The binder covered a patch of strands and adjoining loops on a BFN domain-containing protein from Phycisphaerae. Aromatic and aliphatic side chains shared this surface with a cluster of charged residues, and the target's C-terminal tail lay alongside. The structures and binding effects described here were all predicted by computation, and none was measured in the laboratory.

Target sequence: MQIQMELARILISETEDTHYLELREVEPASGEPRKFPILIGFNEAAAIERRLMGQVPPRPQTHELLASVVEELGYELERVEISDLSDHTFFAKLHLRSISDENDVREVDSRPSDAIALGVANSVPIYVAEAVLDEVCRTP

Starting binder sequence: GRIYSLLKKLLDLLRNTPLPYIAPQERVKFIWWVFELMEKVEENSDNLEVVKDKIKSVLEFIAERFKPFLDDPNIKTAYDAVKAALDYLQ

Structure prediction before any mutation:
């Protein structure tokens, strides 16, 4: 089962390995929305932040270029998913759908930061596997 | 308040001090937890009892995670900050 999440905030710091994005549950089944952080790199955080601020660079940067390549090959990004957590590492998938054949779908492995950057850029839903959300929200 | 200051010191240490033996994603989780606790302290500044058990639970988890590695001076420093906050809440 997949839970719809949204990007709630991005924290960029001056110290490596401390930048993160925070995902927040869109429609919690009960109680307060569940939230959790995902470590990201500076370049990925900056790319997402630029998208959130509506910045349009004069030349396509990596994530814009990737989105354009997907579209030129006849697919569109349908949704992104944080699909697994193993040994403190999150895994993500891009779910692509052919523009010309609704039954032609592809899943592409991705880092979470890249998946979220692409998802924000294309205004597509973000999902987290329920098992992942259960694990990260287990209180100490 | 006093607990907010102790959590802030811990947050700064977690952000700025190398923590060997702690995976980068786990370090981010600790940073995020402490930040969330600081927000809850501010939201409940007139009745900290509402959040006290949560603060203790998180800090105890972090302290236990650091305990095997106290020979490292950076881990020891962060551990001492955790213990200072726990001692205040006793």
């Amino acid at each position: 089962m997949q839970i719809q999440m949204e990007l709630a905030r991005i924290l960029i710091s001056e110290t490596e390995d401390t930048h993160y994005l925070e995902l927040r549950e869109v429609e919690p089944a009960s109680g307060e929305p569940r939230k959790f952080p995902i470590l990201i790199g500076f370049n990925e955080a900056a790319a997402i932040e630029r998208r959130l601020m509506g910045q349009v660079p004069p030349r396509p940067q990596t994530h814009e270029l990737l989105a354009s390549v997907v579209e030129e090959l006849g697919y569109e990004l349908e949704r992104v998913e944080i699909s697994d957590l193993s040994d403190h590492t999150f895994f993500a998938k891009l779910h692509l759908r052919s523009i010309s054949d609704e039954n032609d779908v592809r899943e592409v492995d991705s880092r979470p930061s890249d998946a979220i950057a692409l998802g924000v850029a294309n205004s597509v839903p973000i999902y987290v596997a329920e098992a992942v959300l259960d694990e990260v929200c287990r209180t100490p | 308040g006093r607990i907010y200051s102790l959590l802030k010191k811990l947050l700064d240490l977690l952000r700025n001090t190398p923590l060997p033996y702690i995976a980068p994603q786990e370090r981010v989780k600790f940073i995020w937890w402490v930040f969330e606790l600081m927000e809850k302290v501010e939201e409940n500044s007139d009745n900290l009892e509402v959040v006290k058990d949560k603060i203790k639970s998180v800090l105890e988890f972090i302290a236990e995670r650091f305990k095997p590695f106290l020979d490292d001076p950076n881990i020891k420093t962060a551990y001492d900050a955790v213990k200072a906050a726990l001692d205040y809440l006793q």

The 90-residue minibinder made most of its contacts through its second helix. Along it, Q25, V28 and W32 met the target strand running from K35 to L39, while F35, E36 and E39 faced the target's R9. The first helix reached the target's T15, and the third met P140 in the tail. Each variant was built on the best design so far and compared with it.

The first variant was W32→M/F35→W. The binder's W32 had rested on the target's Y20, K35, F36 and P37 and hydrogen-bonded to E22, while its F35 lay against the target's R9. The pair was predicted to diminish binding greatly, and no reliable bound arrangement emerged. Loss of the broad indole ring at position 32 was a plausible cause, although added bulk at 35 could also have contributed.

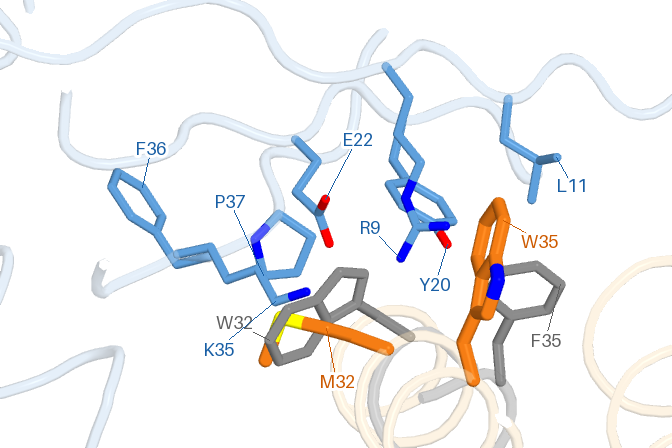
W32→M/F35→W beside target R9, Y20, E22, K35, F36 and P37, with old side chains in gray, new ones in orange and target residues in blue. In every panel, a dashed line is a polar contact in that particular model; the text goes by what most predictions agree on, which may be fewer bonds.

F35→Y added a hydroxyl to the binder ring that lay on the target's R9. Predicted binding was essentially unchanged. The tyrosine kept that contact, and the binder's R27 gained packing and a salt bridge with the target's E16. Either ring could apparently sit against the arginine equally well.

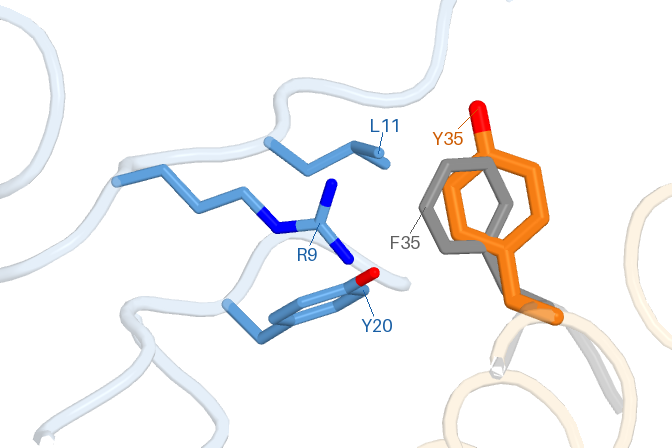
F35→Y with target R9, L11 and Y20.

Q25→A/E39→A shortened two polar binder side chains. Q25 had hydrogen-bonded to the backbone of the target's P37 and L39 while nestling against I38, H88 and F90, and E39 had formed a salt bridge with the target's R9. The modelled interaction became far weaker, with no dependable placement of the binder. Alanine cannot replace an amide that pairs with a strand's backbone, which made Q25 the likelier loss, though the mutations were not separated.

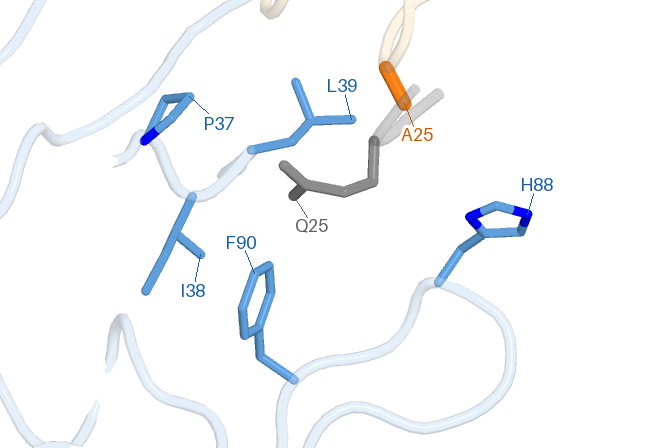
Q25→A with target P37, I38, L39, H88 and F90.

P24→K replaced a binder proline that only grazed the target's L39. The variant was predicted to bind about as well as the starting design. The lysine lay against L39 and formed a salt bridge with the target's D17, and the binder's P18, Q25 and R27 picked up further packing. An exposed ion pair may gain little over contact with water.

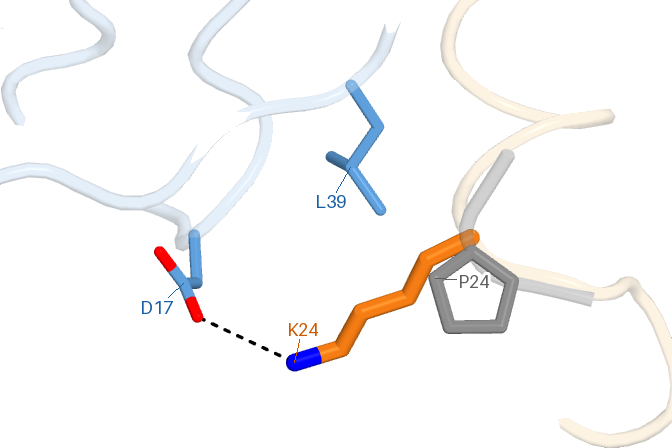
P24→K with target D17 and L39.

In A23→P/F35→E, the binder's loop residue A23 had touched the target's H88, and F35 had leaned on R9. This combination was predicted to boost binding and became the best design so far. P23 stayed against H88, and E35 hydrogen-bonded to the target's Y20. The binder's R27 formed a salt bridge with the target's E16, and its K54 gained packing and a hydrogen bond with T139, while its E36 and E39 lost their salt bridges to R9. Proline may have stiffened the loop, and glutamate may have suited the polar surroundings, but neither could be credited alone.

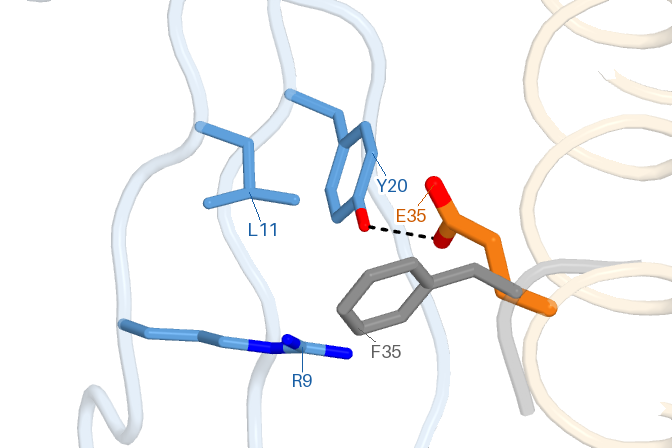
F35→E with target R9, L11 and Y20.

On this new background, V28→F/K54→V altered the binder valine seated among the target's T18, Y20, P37 and L39, along with the lysine bonded to T139. The pair was predicted to destabilize the complex severely, and the model found no convincing way to dock it. Phenylalanine was probably too large for the valine's niche, and a valine side chain at 54 could not donate a hydrogen bond.

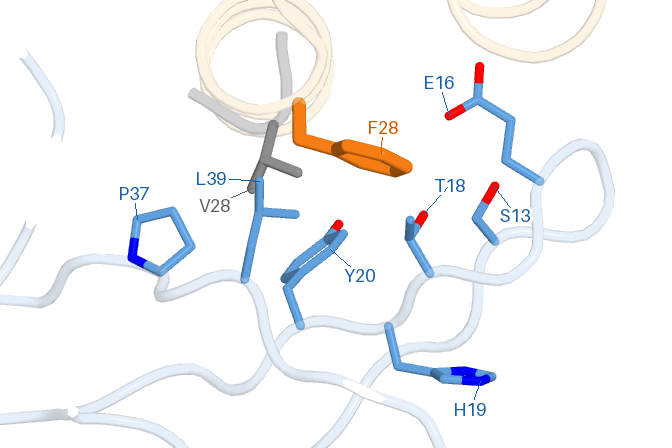
V28→F with target T18, Y20, P37, L39 and neighbouring residues.

R27→Q/E36→P changed two charged residues of the second helix. R27 had lain against the target's E16 and T18, pairing its charge with E16, and E36 had formed a salt bridge with the target's K35 close to E22. The variant was predicted to bind much worse. Neither replacement kept a lasting contact, and the binder's V28 and K54 lost packing on the target's T18 and T139, respectively. Proline lacks the backbone NH that a helix needs and probably distorted this one, perhaps compounding the loss of the salt bridges.

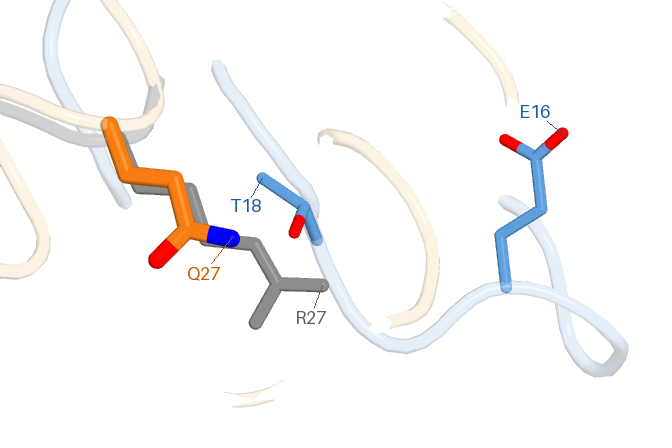
R27→Q with target E16 and T18.

E36→Q exchanged the binder's carboxylate, attracted to the target's K35 but close to the like charge of E22, for an amide. The modelled interaction got stronger, and the mutation was carried forward with P23 and E35. Q36 still engaged K35, now through a hydrogen bond. Glutamine has about the same reach as glutamate and is comfortable in a helix, so it likely relieved the repulsion while preserving a polar contact.

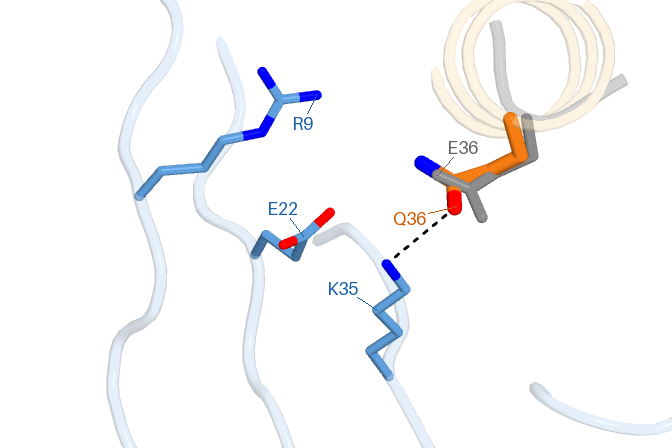
E36→Q with target R9, E22 and K35.

N16→R/K29→Q involved the binder asparagine that hydrogen-bonded to the target's T15 and a lysine that scarcely reached P37. Predicted binding stayed about level. R16 formed a salt bridge with the target's E14, and Q29 settled against P37. Meanwhile, the binder's R27 let go of the target's E16, and Q25 no longer packed against L39, so gains and losses may have cancelled.

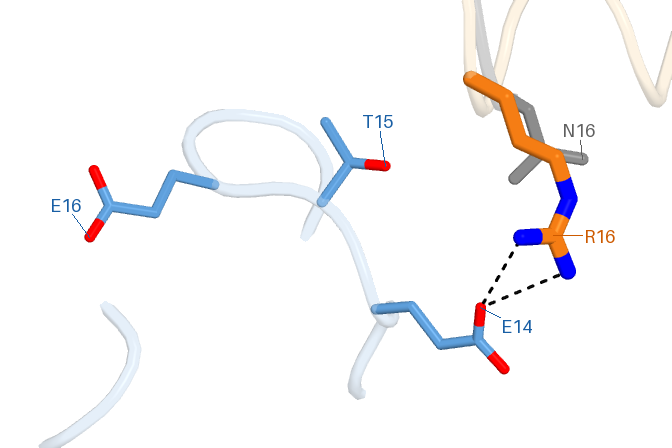
N16→R with target E14, T15 and E16.

K29→Q/S57→A combined the same change beside the target's P37 with a mutation of the binder serine that by now simply rested on P140. The predicted stability of the complex hardly moved. Q29 again touched P37, A57 stayed on P140, and Q25 again lost its packing on the target's L39. Neither original side chain seemed to supply anything its replacement could not match.

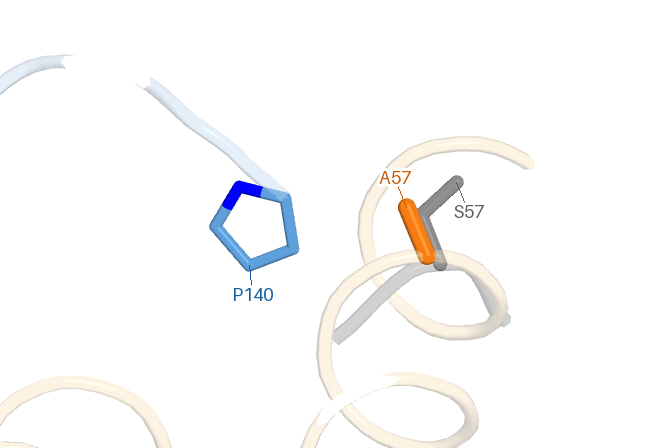
S57→A with target P140.

In I31→L/K54→M, the binder's isoleucine had contacted the target's T18, and its lysine had hydrogen-bonded to T139. The mutations were predicted to diminish binding. L31 reached both T18 and Y20, but M54 had no persistent partner. Methionine resembles lysine in length but lacks its amino group, so the missing hydrogen bond was a reasonable suspect, although leucine might also have fitted less well.

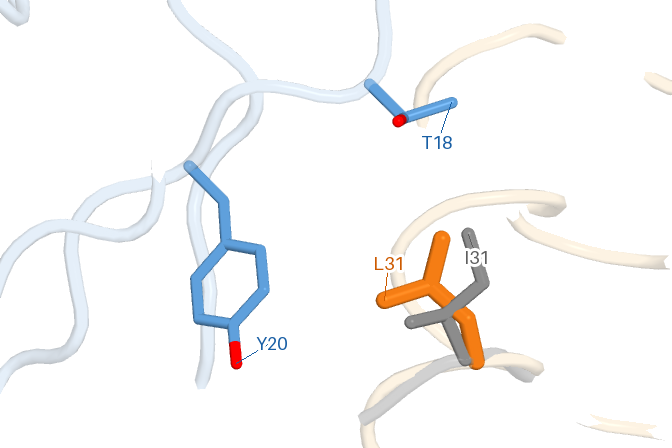
I31→L with target T18 and Y20.

R15→N shortened a first-helix arginine that brushed the target's L11, S13, T15, E16 and T18. This variant was predicted to bind worse. N15 lay against E16 and the binder's W32 gained packing on the target's E22, but the N16 bond to T15 disappeared, as did the packing of Q25 on L39 and R27 on E16. Despite its light contacts, the arginine may have helped position its neighbours or complemented the acidic target loop.

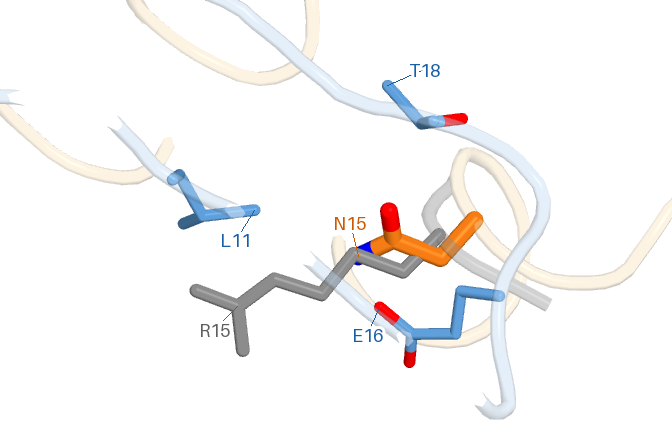
R15→N with target L11, E16 and T18.

L37→S altered a second-helix leucine of the binder that had no sustained contact with the target. The modelled interaction got weaker. Serine made no such contact either, so the interface offered no explanation. Leucine favors helices more than serine does and may have supported the binder's own fold.

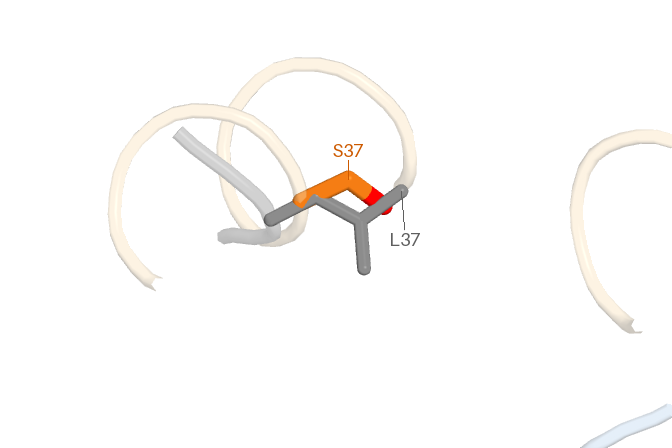
L37→S, with no target residue near enough to be drawn.

G1→S changed the binder's N-terminal residue, which also lacked a regular partner on the target. No appreciable change in binding was predicted. The serine likewise stayed clear, as might be expected at a free chain end.

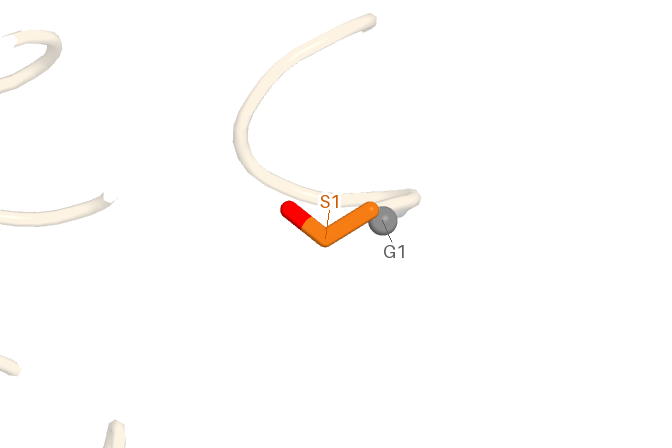
G1→S, with no target residue within drawing range.

S57→A, now made alone, removed the hydroxyl from the binder residue resting on the target's P140. The variant was predicted to bind much like the best design so far. Alanine preserved the contact, suggesting that a small side chain was enough here, with or without a hydroxyl.

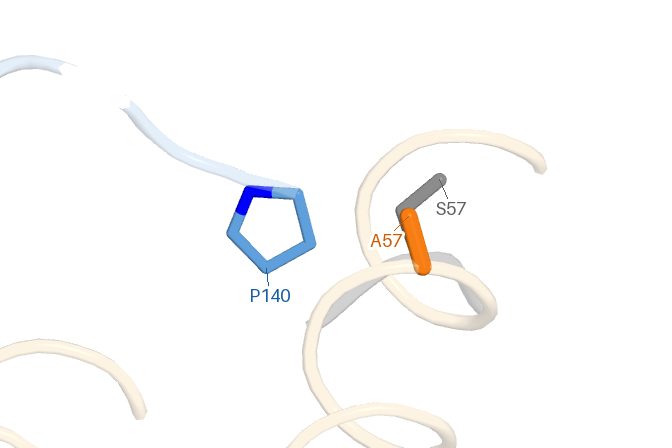
S57→A on its own, with target P140.

W32→F/K54→S returned to the binder tryptophan that spanned the target's Y20, K35, F36 and P37 and bonded to E22, and to the lysine bonded to T139. The pair was predicted to destabilize the complex. F32 covered the same residues and touched E22 but could not hydrogen-bond to it, while S54 made no stable contact. Either lost bond could have mattered. The decline was milder than with W32→M/F35→W, which hinted that an aromatic ring retained part of tryptophan's role, though the accompanying mutations differed.

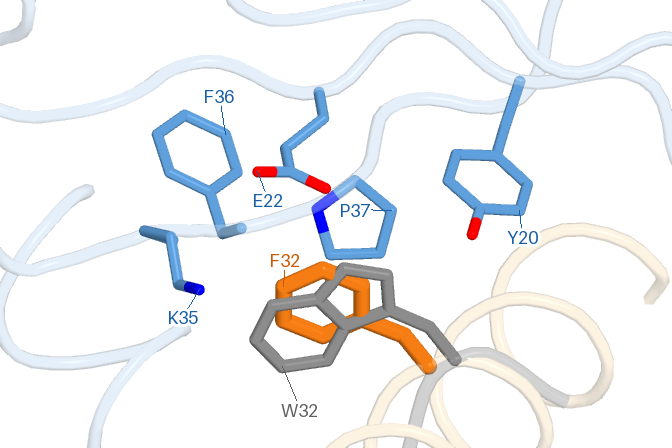
W32→F with target Y20, E22, K35, F36 and P37.

Q25→D/V28→N replaced the binder glutamine bonded to the backbone of the target's P37 and L39, and the valine enclosed by T18, Y20, P37 and L39. The modelled interaction got much weaker. D25 touched and hydrogen-bonded to H88 alone, and N28 retained only L39. The binder's P23 and E26 left H88 and its N16 lost T15, while new contacts, including salt bridges from its E39 and K40 to the target's K35 and E32, suggested a shifted helix. Aspartate is shorter than glutamine and lacks its donor group, and asparagine probably suited the largely nonpolar niche poorly.

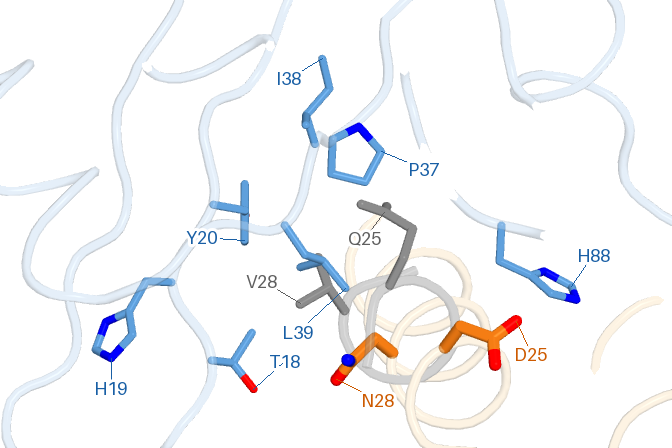
Q25→D/V28→N with target T18, Y20, P37, I38, L39 and H88.

The best design overall was A23→P/F35→E/E36→Q, which was predicted to bind better than the starting design and had a confidently modelled interface. In this model, the binder's E35 formed a salt bridge with the target's R9 as well as its hydrogen bond to Y20.

Final binder sequence: GRIYSLLKKLLDLLRNTPLPYIPPQERVKFIWWVEQLMEKVEENSDNLEVVKDKIKSVLEFIAERFKPFLDDPNIKTAYDAVKAALDYLQ

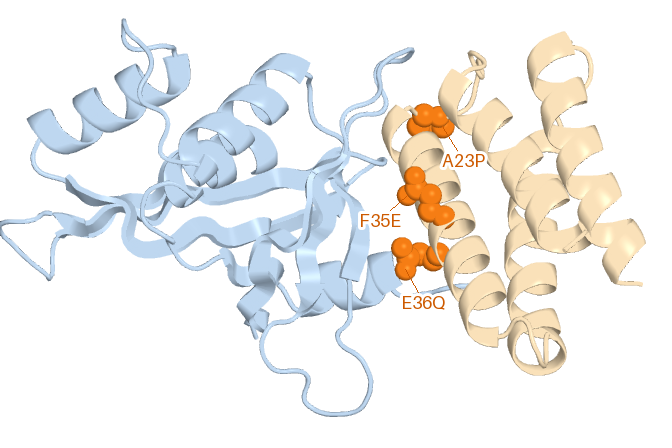
The final complex, with the target in pale blue, the binder in pale orange and the side chains that differ from the start as orange spheres.

Taken together, the predictions favored an intact second helix carrying a glutamine at 25 to bond with the target's P37 and L39 backbone, a compact nonpolar residue at 28, and a tryptophan at 32 to cover Y20 and P37 while bonding to E22. Lysine at binder position 54, reaching the target's T139, also appeared worth keeping. The evidence for each came only from paired mutations. The clearest isolated gain in predicted binding was a neutral amide at binder position 36, facing the target's K35 and E22. Glutamate at 35, near the target's R9 and Y20, and proline at 23, against H88, were favored as a pair.

The predictions also favored retaining the binder's R15 and L37, despite their having little or no direct contact, whereas positions 1, 16, 24, 29 and 57 tolerated the substitutions tried. They argued against a shortened side chain at 25, a bulky or polar one at 28, and a negative charge or a proline at 36. Additional salt bridges around the edge of the interface were not in themselves enough to improve predicted binding.